The site on this DUF3168 domain-containing protein posed a problem of mixed chemistry. An antibody Fv had to cover a helical face of small and aliphatic residues edged with charges, then reach across an arginine-bearing loop to strands presenting a tyrosine, a histidine and an aspartate.

Target: MADLQSALFSRLTTALSGSIGTRAYWSKVPQGAAMPYLRMQTVSDPRPEHLGGYDESRITRVQVDVFSRSYAEARAISESIISAVAQPATVAGVKFGRTKAEGPRDLGEDVEGVGYVHRLSLDLLAEHSLA

Starting Fv: VH: DVQLQESGPSLVKPSQTLSLTCSVTGDSITSGVWSWIRKFPGNRLEYMGFVGLSGYTYYNPSLKSRISITRDTSKNQYYLDLNSVTTEDTATYYCANDFRGYWGQGTLVTVSA VL: DIVLTQSPATLSVTPGNSVSLSCRASQSVYDHLHWYQQKSHESPRLLIKYANELESGIPSRFSGSGSGTDFTLSINSVETEDFGMYFCQQDFGPNETFGGGTKLEIK

Computed backbone of the complex, before any changes:
Amino acid sequence: MADLQSALFSRLTTALSGSIGTRAYWSKVPQGAAMPYLRMQTVSDPRPEHLGGYDESRITRVQVDVFSRSYAEARAISESIISAVAQPATVAGVKFGRTKAEGPRDLGEDVEGVGYVHRLSLDLLAEHSLA
Amino acid sequence: DVQLQESGPSLVKPSQTLSLTCSVTGDSITSGVWSWIRKFPGNRLEYMGFVGLSGYTYYNPSLKSRISITRDTSKNQYYLDLNSVTTEDTATYYCANDFRGYWGQGTLVTVSA
Amino acid sequence: DIVLTQSPATLSVTPGNSVSLSCRASQSVYDHLHWYQQKSHESPRLLIKYANELESGIPSRFSGSGSGTDFTLSINSVETEDFGMYFCQQDFGPNETFGGGTKLEIK
């Protein structure tokens, strides 16, 4: 359970290191974070109804926002995220199934003191279990 | 230091395909956004399109039926193919990572019978 | 497409004098308007990004202002090396566009 966050962090930062480095943040983004960066938020994480431990697979909905001053950069990063999660993989002790992506949605806005910032928002439906 | 260099023919006949190569050193084309931009006689600049991370492409709608931008990450090169050219495609062609301010030297391509 | 209209088309100036170049967008691009210089036989050179952010290595005599639809590039005390073409460019939308350019030439 706690491992989904570190596993998805590792998966995305490995795929995108040339663009975002390690700038992928769960929930809270540090003040003054350099762009481009990702913000990831759990939207829903329904608990399995099974007892007894053999069915530990679950689908977690994670919103991933791409922040950049460049539309082209944000779009390229969002498409790379979709590509990076498309196939099953085991990362940091978490077994991911095929992840469905919804979006991106363009939710950018003019940010006081900064200027207009593009925010392309994806929902990832991440099927996962312990490896 | 990032450097971009265009290469390809300087003369192409009408109706043929214009094919250019951009060779990139000092950065990997697997990160960022890599563009083609052209300058017509009379100093008009036109953004043609880009290839980005994972091979995602965007094309200027005015060129969409004729343009293809591809890449070879093992050679750190990306390419422009412009089909069915006419004399109106005569221009200086630049490869660029324009968001970061890097441009190639440009190559003049003349379309003439 | 977002149309960028630059004026004047040509500006003649004696070195030492100051000039302003105009770029107007057909719709708001917020602050996503950038300025390039291009001298004869050279590639475009980024001067100003995001309307008013001076690019590293560019002399402080260059400055930019404006937002939304109306933008200005200013050059204080023009030097002989400043003559050439100046273009504005927007990347707010997916289809980037350039202005028609202003030629800065010696009077």

All structures and binding effects here were computed, and experiments might show otherwise. H: and L: mark the heavy and light chains, each numbered sequentially; unprefixed residues belong to the target. The parent is the best design at each step.

Initially, the heavy chain covered the helices around G18 and A72 to S80, while the light chain gripped R69, Y71 and the strands around Y116.

## Step 1

Of the parent and the H:Y56→Q, L:F92→Y variant, the parent was predicted to bind far better. The variant had no reliable pose. H:Y56 in CDR-H2 had lain against R75 and E79, and L:F92 in CDR-L3 against Y116 and H118. Losing the first ring or adding a hydroxyl to the second could have been responsible.

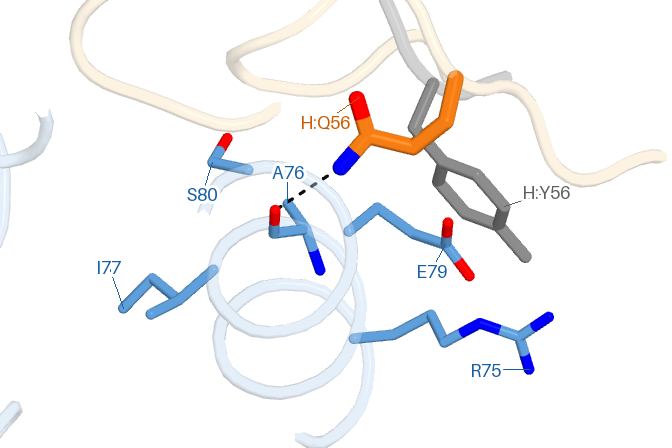
H:Y56→Q near R75, A76 and E79, with the old side chain gray, the new one orange and target residues blue. These views use one predicted model apiece and draw its polar contacts as dashes; only those that persist from model to model count as bonds in the text.

## Step 2

With H:F99→V and L:F92→W, predicted binding was essentially unchanged. Valine in CDR-H3 still met S70, while tryptophan kept both Y116 and H118 and added a backbone hydrogen bond to H118. Neither position seemed to require phenylalanine, but the parent stayed.

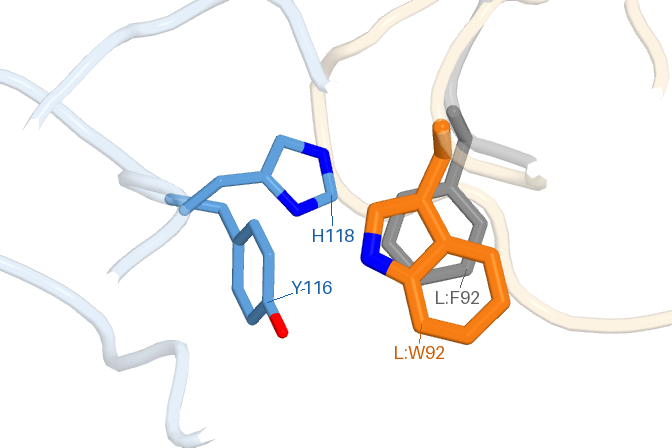
L:F92→W beside Y116 and H118.

## Step 3

The L:H32→N, L:F92→L variant behaved as an improved binder in the model and became the parent. In CDR-L1, histidine had leaned on R69 and Y116 and hydrogen-bonded to their backbones; asparagine bonded to H118 instead. Leucine retained only Y116.

In CDR-L2, L:Y50 gained a hydrogen bond to the R69 backbone and L:E53 a salt bridge to its side chain, while H:S54 bonded to S80. The smaller pair may have let the Fv settle differently, though neither mutation was tested alone.

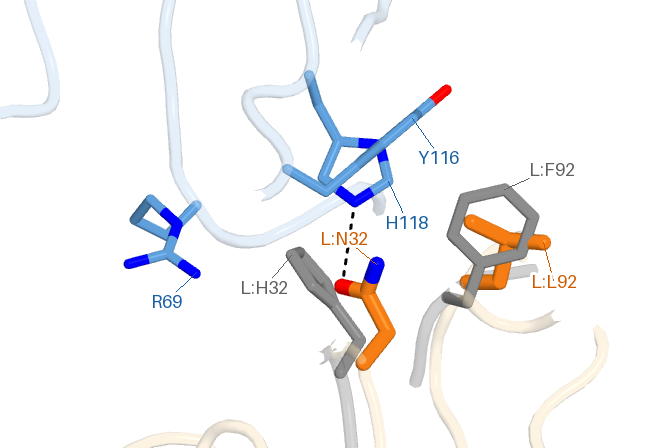
L:H32→N and L:F92→L with R69, Y116 and H118.

## Step 4

In the H:V33→F, H:F99→Q, L:Y30→N variant, predicted recognition was far poorer, and its placement uncertain. H:V33 in CDR-H1 had fitted against A72 and E73, where a phenyl ring may have lacked room. The rings contacting S70 and Y116 went too, obscuring the cause.

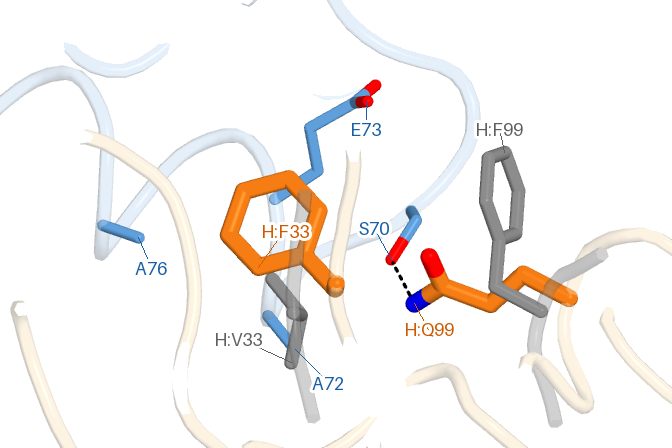
H:V33→F and H:F99→Q near S70, A72 and E73.

## Step 5

The H:S54→Q, L:D31→E, L:N32→E variant was expected to bind far less avidly than the parent, and found no convincing orientation. All three original residues made hydrogen bonds: H:S54 to S80, L:N32 to H118, and L:D31 to the Y116 backbone while also salt-bridging R69. Longer side chains could have overshot those partners.

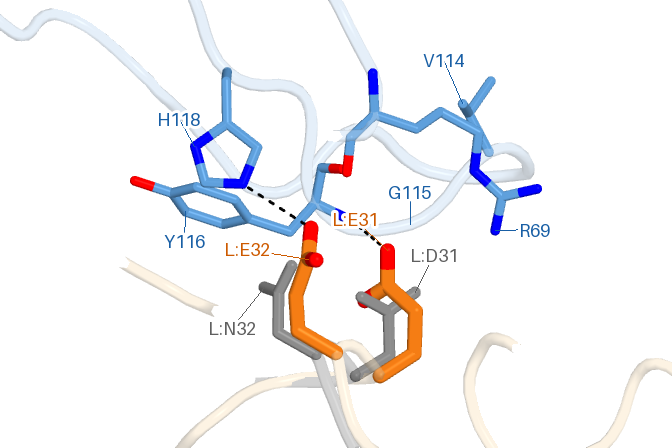
L:D31→E and L:N32→E with R69, Y116 and H118.

## Step 6

Between the parent and the H:G52→N, L:D91→L variant, the prediction heavily favored the parent. No dependable complex emerged. H:G52 had only grazed A76, and L:D91 had brushed Y71 and H118. Such slight contacts explained little, although a glycine facing a helix may leave no space for a side chain.

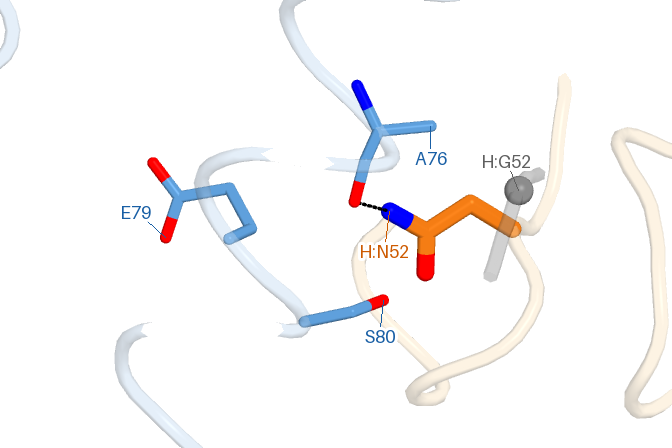
H:G52→N near A76, E79 and S80.

## Step 7

Introducing L:Y50→D and L:G93→M brought a large predicted loss of binding, with the pose unresolved. Aspartate might seem a natural partner for R69, but the tyrosine had supplied both a surface for the arginine and a bond to its backbone. Methionine also added bulk where L:G93 skimmed Y71.

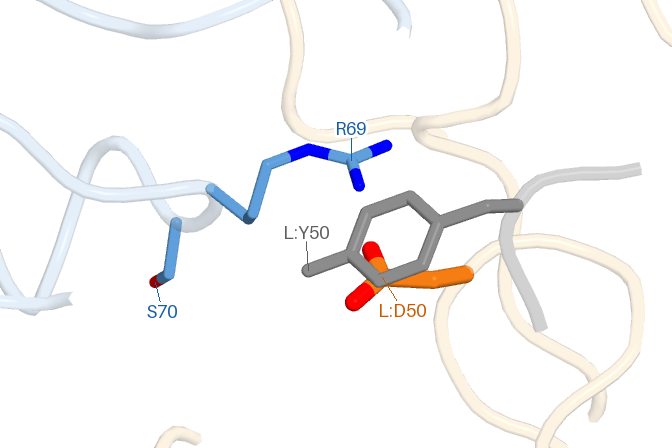
L:Y50→D beside R69 and S70.

## Step 8

The H:F50→W, H:F99→Y variant was modelled as equivalent to the parent, which was retained. Tryptophan in CDR-H2 extended the A72 contact to R75, and tyrosine kept S70 while hydrogen-bonding to E73. However, H:L53 lost touch with S19 and H:S54 lost its bond to S80, perhaps cancelling the gains.

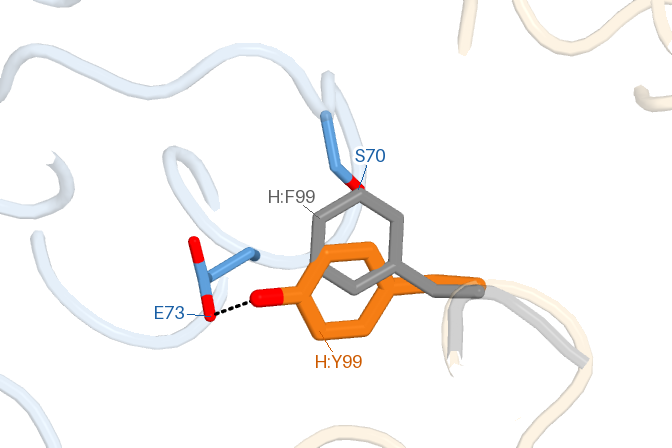
H:F99→Y with S70 and E73.

## Step 9

With H:L53→D and L:Y30→R, computed recognition was better, and both were carried forward. Arginine preserved the tyrosine's contact with Y116 and added a salt bridge to D110, a sensible pairing beside an acid. Aspartate kept A76 and hydrogen-bonded to S19, but gave up leucine's I77 contact and backbone bond to S80. H:S31 also gained a bond to the G18 backbone. The credit could not be divided.

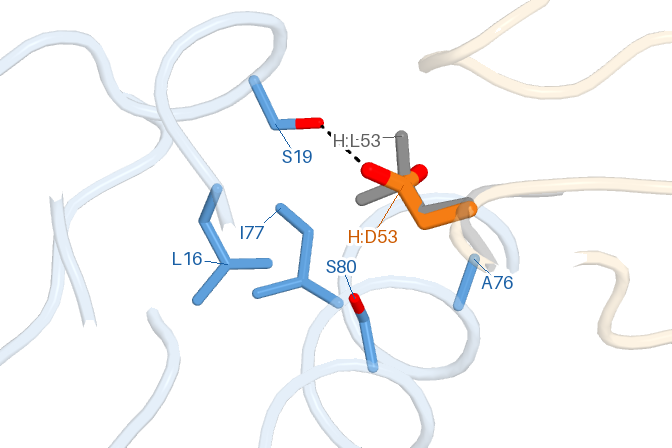
H:L53→D among S19, A76, I77 and S80.

## Step 10

The H:G52→D, H:Y56→F variant was predicted to bind much more weakly than the parent, and could not be placed with confidence. Phenylalanine retained a ring for R75 and E79, dropping only the hydroxyl. I suspected the aspartate more, since it put bulk and charge next to A76, but the two were not separated.

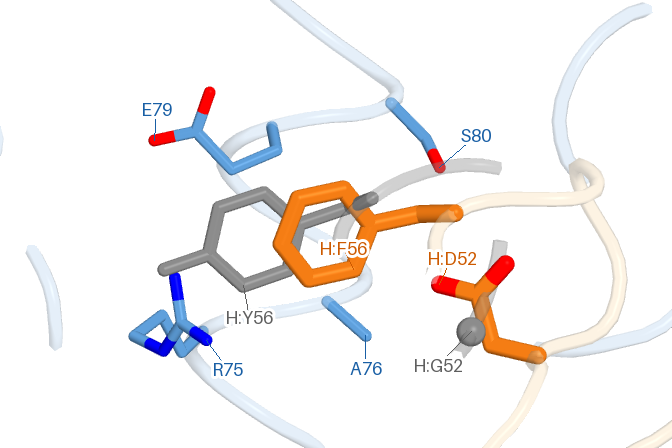
H:G52→D and H:Y56→F with R75, A76 and E79.

## Step 11

Set against the H:Y56→N, L:N32→L variant, the parent was by far the better predicted binder. The variant's binding mode remained undefined. Asparagine offered R75 and E79 much less surface than tyrosine, while leucine could not reproduce the hydrogen bond from L:N32 to H118.

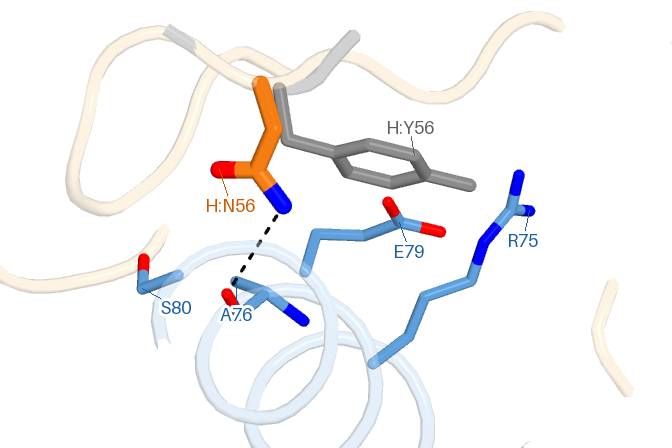
H:Y56→N near R75 and E79.

## Step 12

Taking on H:G32→K, H:D53→L and H:R100→K improved predicted binding, giving a new parent. The restored leucine exchanged the S19 hydrogen bond for contact with A76, I77 and S80, a largely nonpolar patch suited to it. This hinted that L:R30 had driven step 9.

H:G32 had just reached S19, but neither lysine engaged the target steadily, nor had H:R100, so any contribution was probably indirect. Elsewhere, H:D98 gained a hydrogen bond to S70 and H:V33 lost E73.

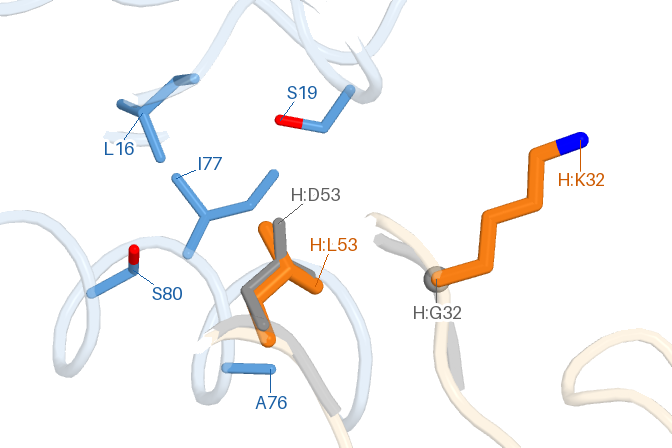
H:D53→L and H:G32→K near S19, A76, I77 and S80.

## Step 13

The L:Y50→D, L:G93→Y variant behaved as a severely compromised binder in the model, lacking a trustworthy pose. As in step 7, the ring against R69 disappeared while the glycine near Y71 grew, so either could have caused both losses.

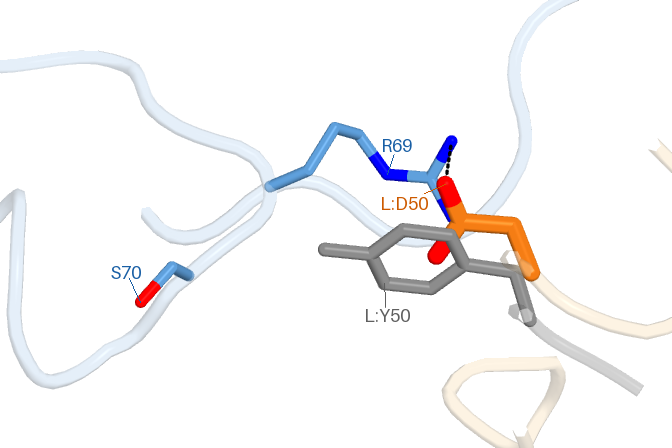
L:Y50→D next to R69 and S70.

## Step 14

In the L:D31→E, L:Y50→K variant, predicted recognition fell sharply and the docking was uncertain. Both mutations altered partners of R69. Lysine replaced the ring with a like charge, while glutamate, also present in step 5, may have been too long to bridge R69 and the Y116 backbone.

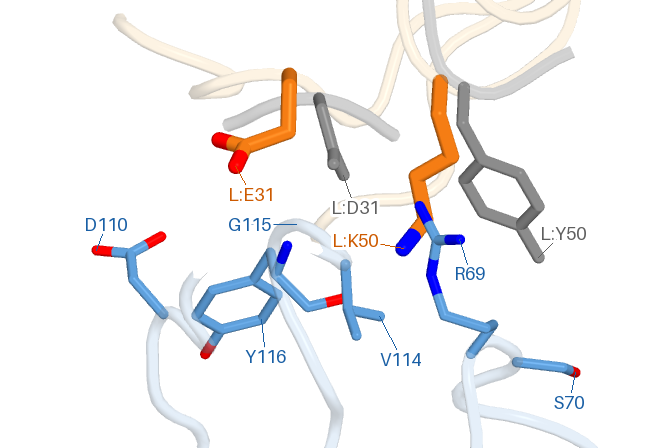
L:D31→E and L:Y50→K laid onto the parent's pose, with R69 and Y116.

## Step 15

The H:F50→N, H:G52→V variant was expected to bind far less tightly than the parent, and no credible arrangement was found. Asparagine removed the aromatic cover over A72, and valine probably crowded A76. Every replacement of H:G52 had now accompanied a large loss, though always alongside another mutation.

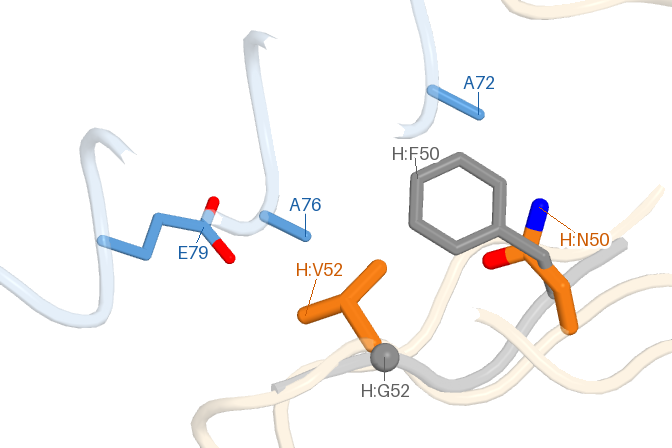
H:F50→N and H:G52→V with A72, A76 and E79.

## Step 16

Of the parent and the L:R30→S, L:N32→E variant, neither was the clearly better predicted binder, so the parent stood. Serine kept Y116 and replaced the D110 salt bridge with a hydrogen bond. Glutamate preserved the H118 bond and added contact with both Y116 and H118, while H:L53 lost S80 and L:D31 loosened against Y116. Glutamate was thus tolerated here, shifting suspicion in step 5 toward the other mutations.

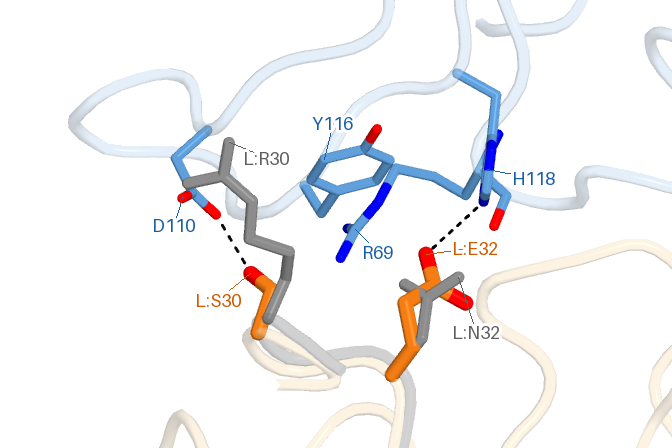
L:R30→S and L:N32→E with D110, Y116 and H118.

## Step 17

Adopting H:D98→E and L:D91→A reduced predicted binding, and neither was kept. Glutamate in CDR-H3 maintained the S70 hydrogen bond but brought its charge close to E73, suggesting repulsion. H:F99 lost its contact with E73, and L:D31 again loosened against Y116. Alanine brushed Y71 and H118 much as the aspartate had.

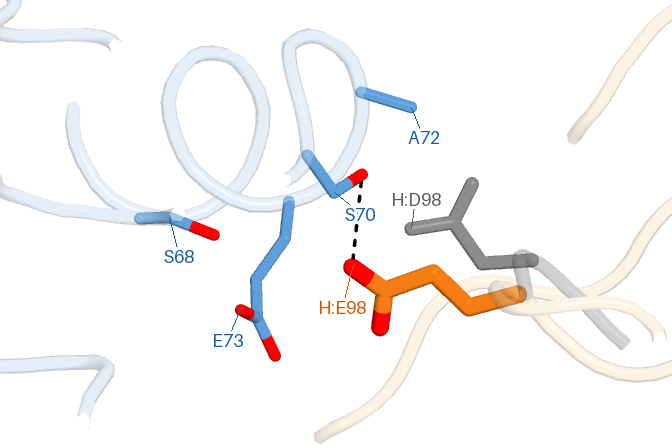
H:D98→E near S70, A72 and E73.

## What the target favored

The best design came from step 12, with a confidently modelled interface and far better predicted binding than the start. It carried H:G32→K, H:R100→K, L:Y30→R, L:H32→N and L:F92→L.

Final Fv: VH: DVQLQESGPSLVKPSQTLSLTCSVTGDSITSKVWSWIRKFPGNRLEYMGFVGLSGYTYYNPSLKSRISITRDTSKNQYYLDLNSVTTEDTATYYCANDFKGYWGQGTLVTVSA VL: DIVLTQSPATLSVTPGNSVSLSCRASQSVRDNLHWYQQKSHESPRLLIKYANELESGIPSRFSGSGSGTDFTLSINSVETEDFGMYFCQQDLGPNETFGGGTKLEIK

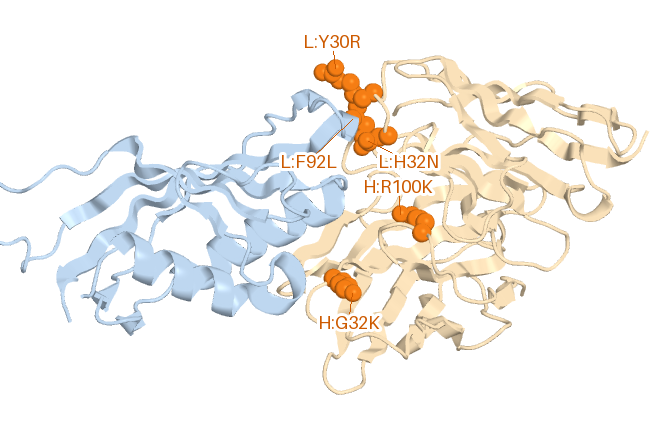
The final complex, with the target pale blue, the binder pale orange and side chains differing from the start as orange spheres.

On the helices, the predictions favored an aromatic at H:50 over A72, compact valine at H:33, leucine at H:53 against A76 and I77, and serine at H:54 by S80. Tyrosine at H:56 lay along R75 and E79, ultimately hydrogen-bonding to R75. Aspartate at H:98 reached S70, while H:99 accepted valine, phenylalanine or tyrosine.

Around R69, they favored L:D31 and L:E53 for charge and L:Y50 for its ring and backbone bond. The strands suited arginine or serine at L:30 for D110, asparagine or glutamate at L:32 for H118, and a hydrophobic residue at L:92 against Y116, with L:P94 resting on Y71.

With the caveat that mutations always came in groups, the predictions argued against enlarging H:G52, L:G93 or H:V33, replacing H:Y56 or L:Y50, lengthening L:D31, and extending an acid toward E73.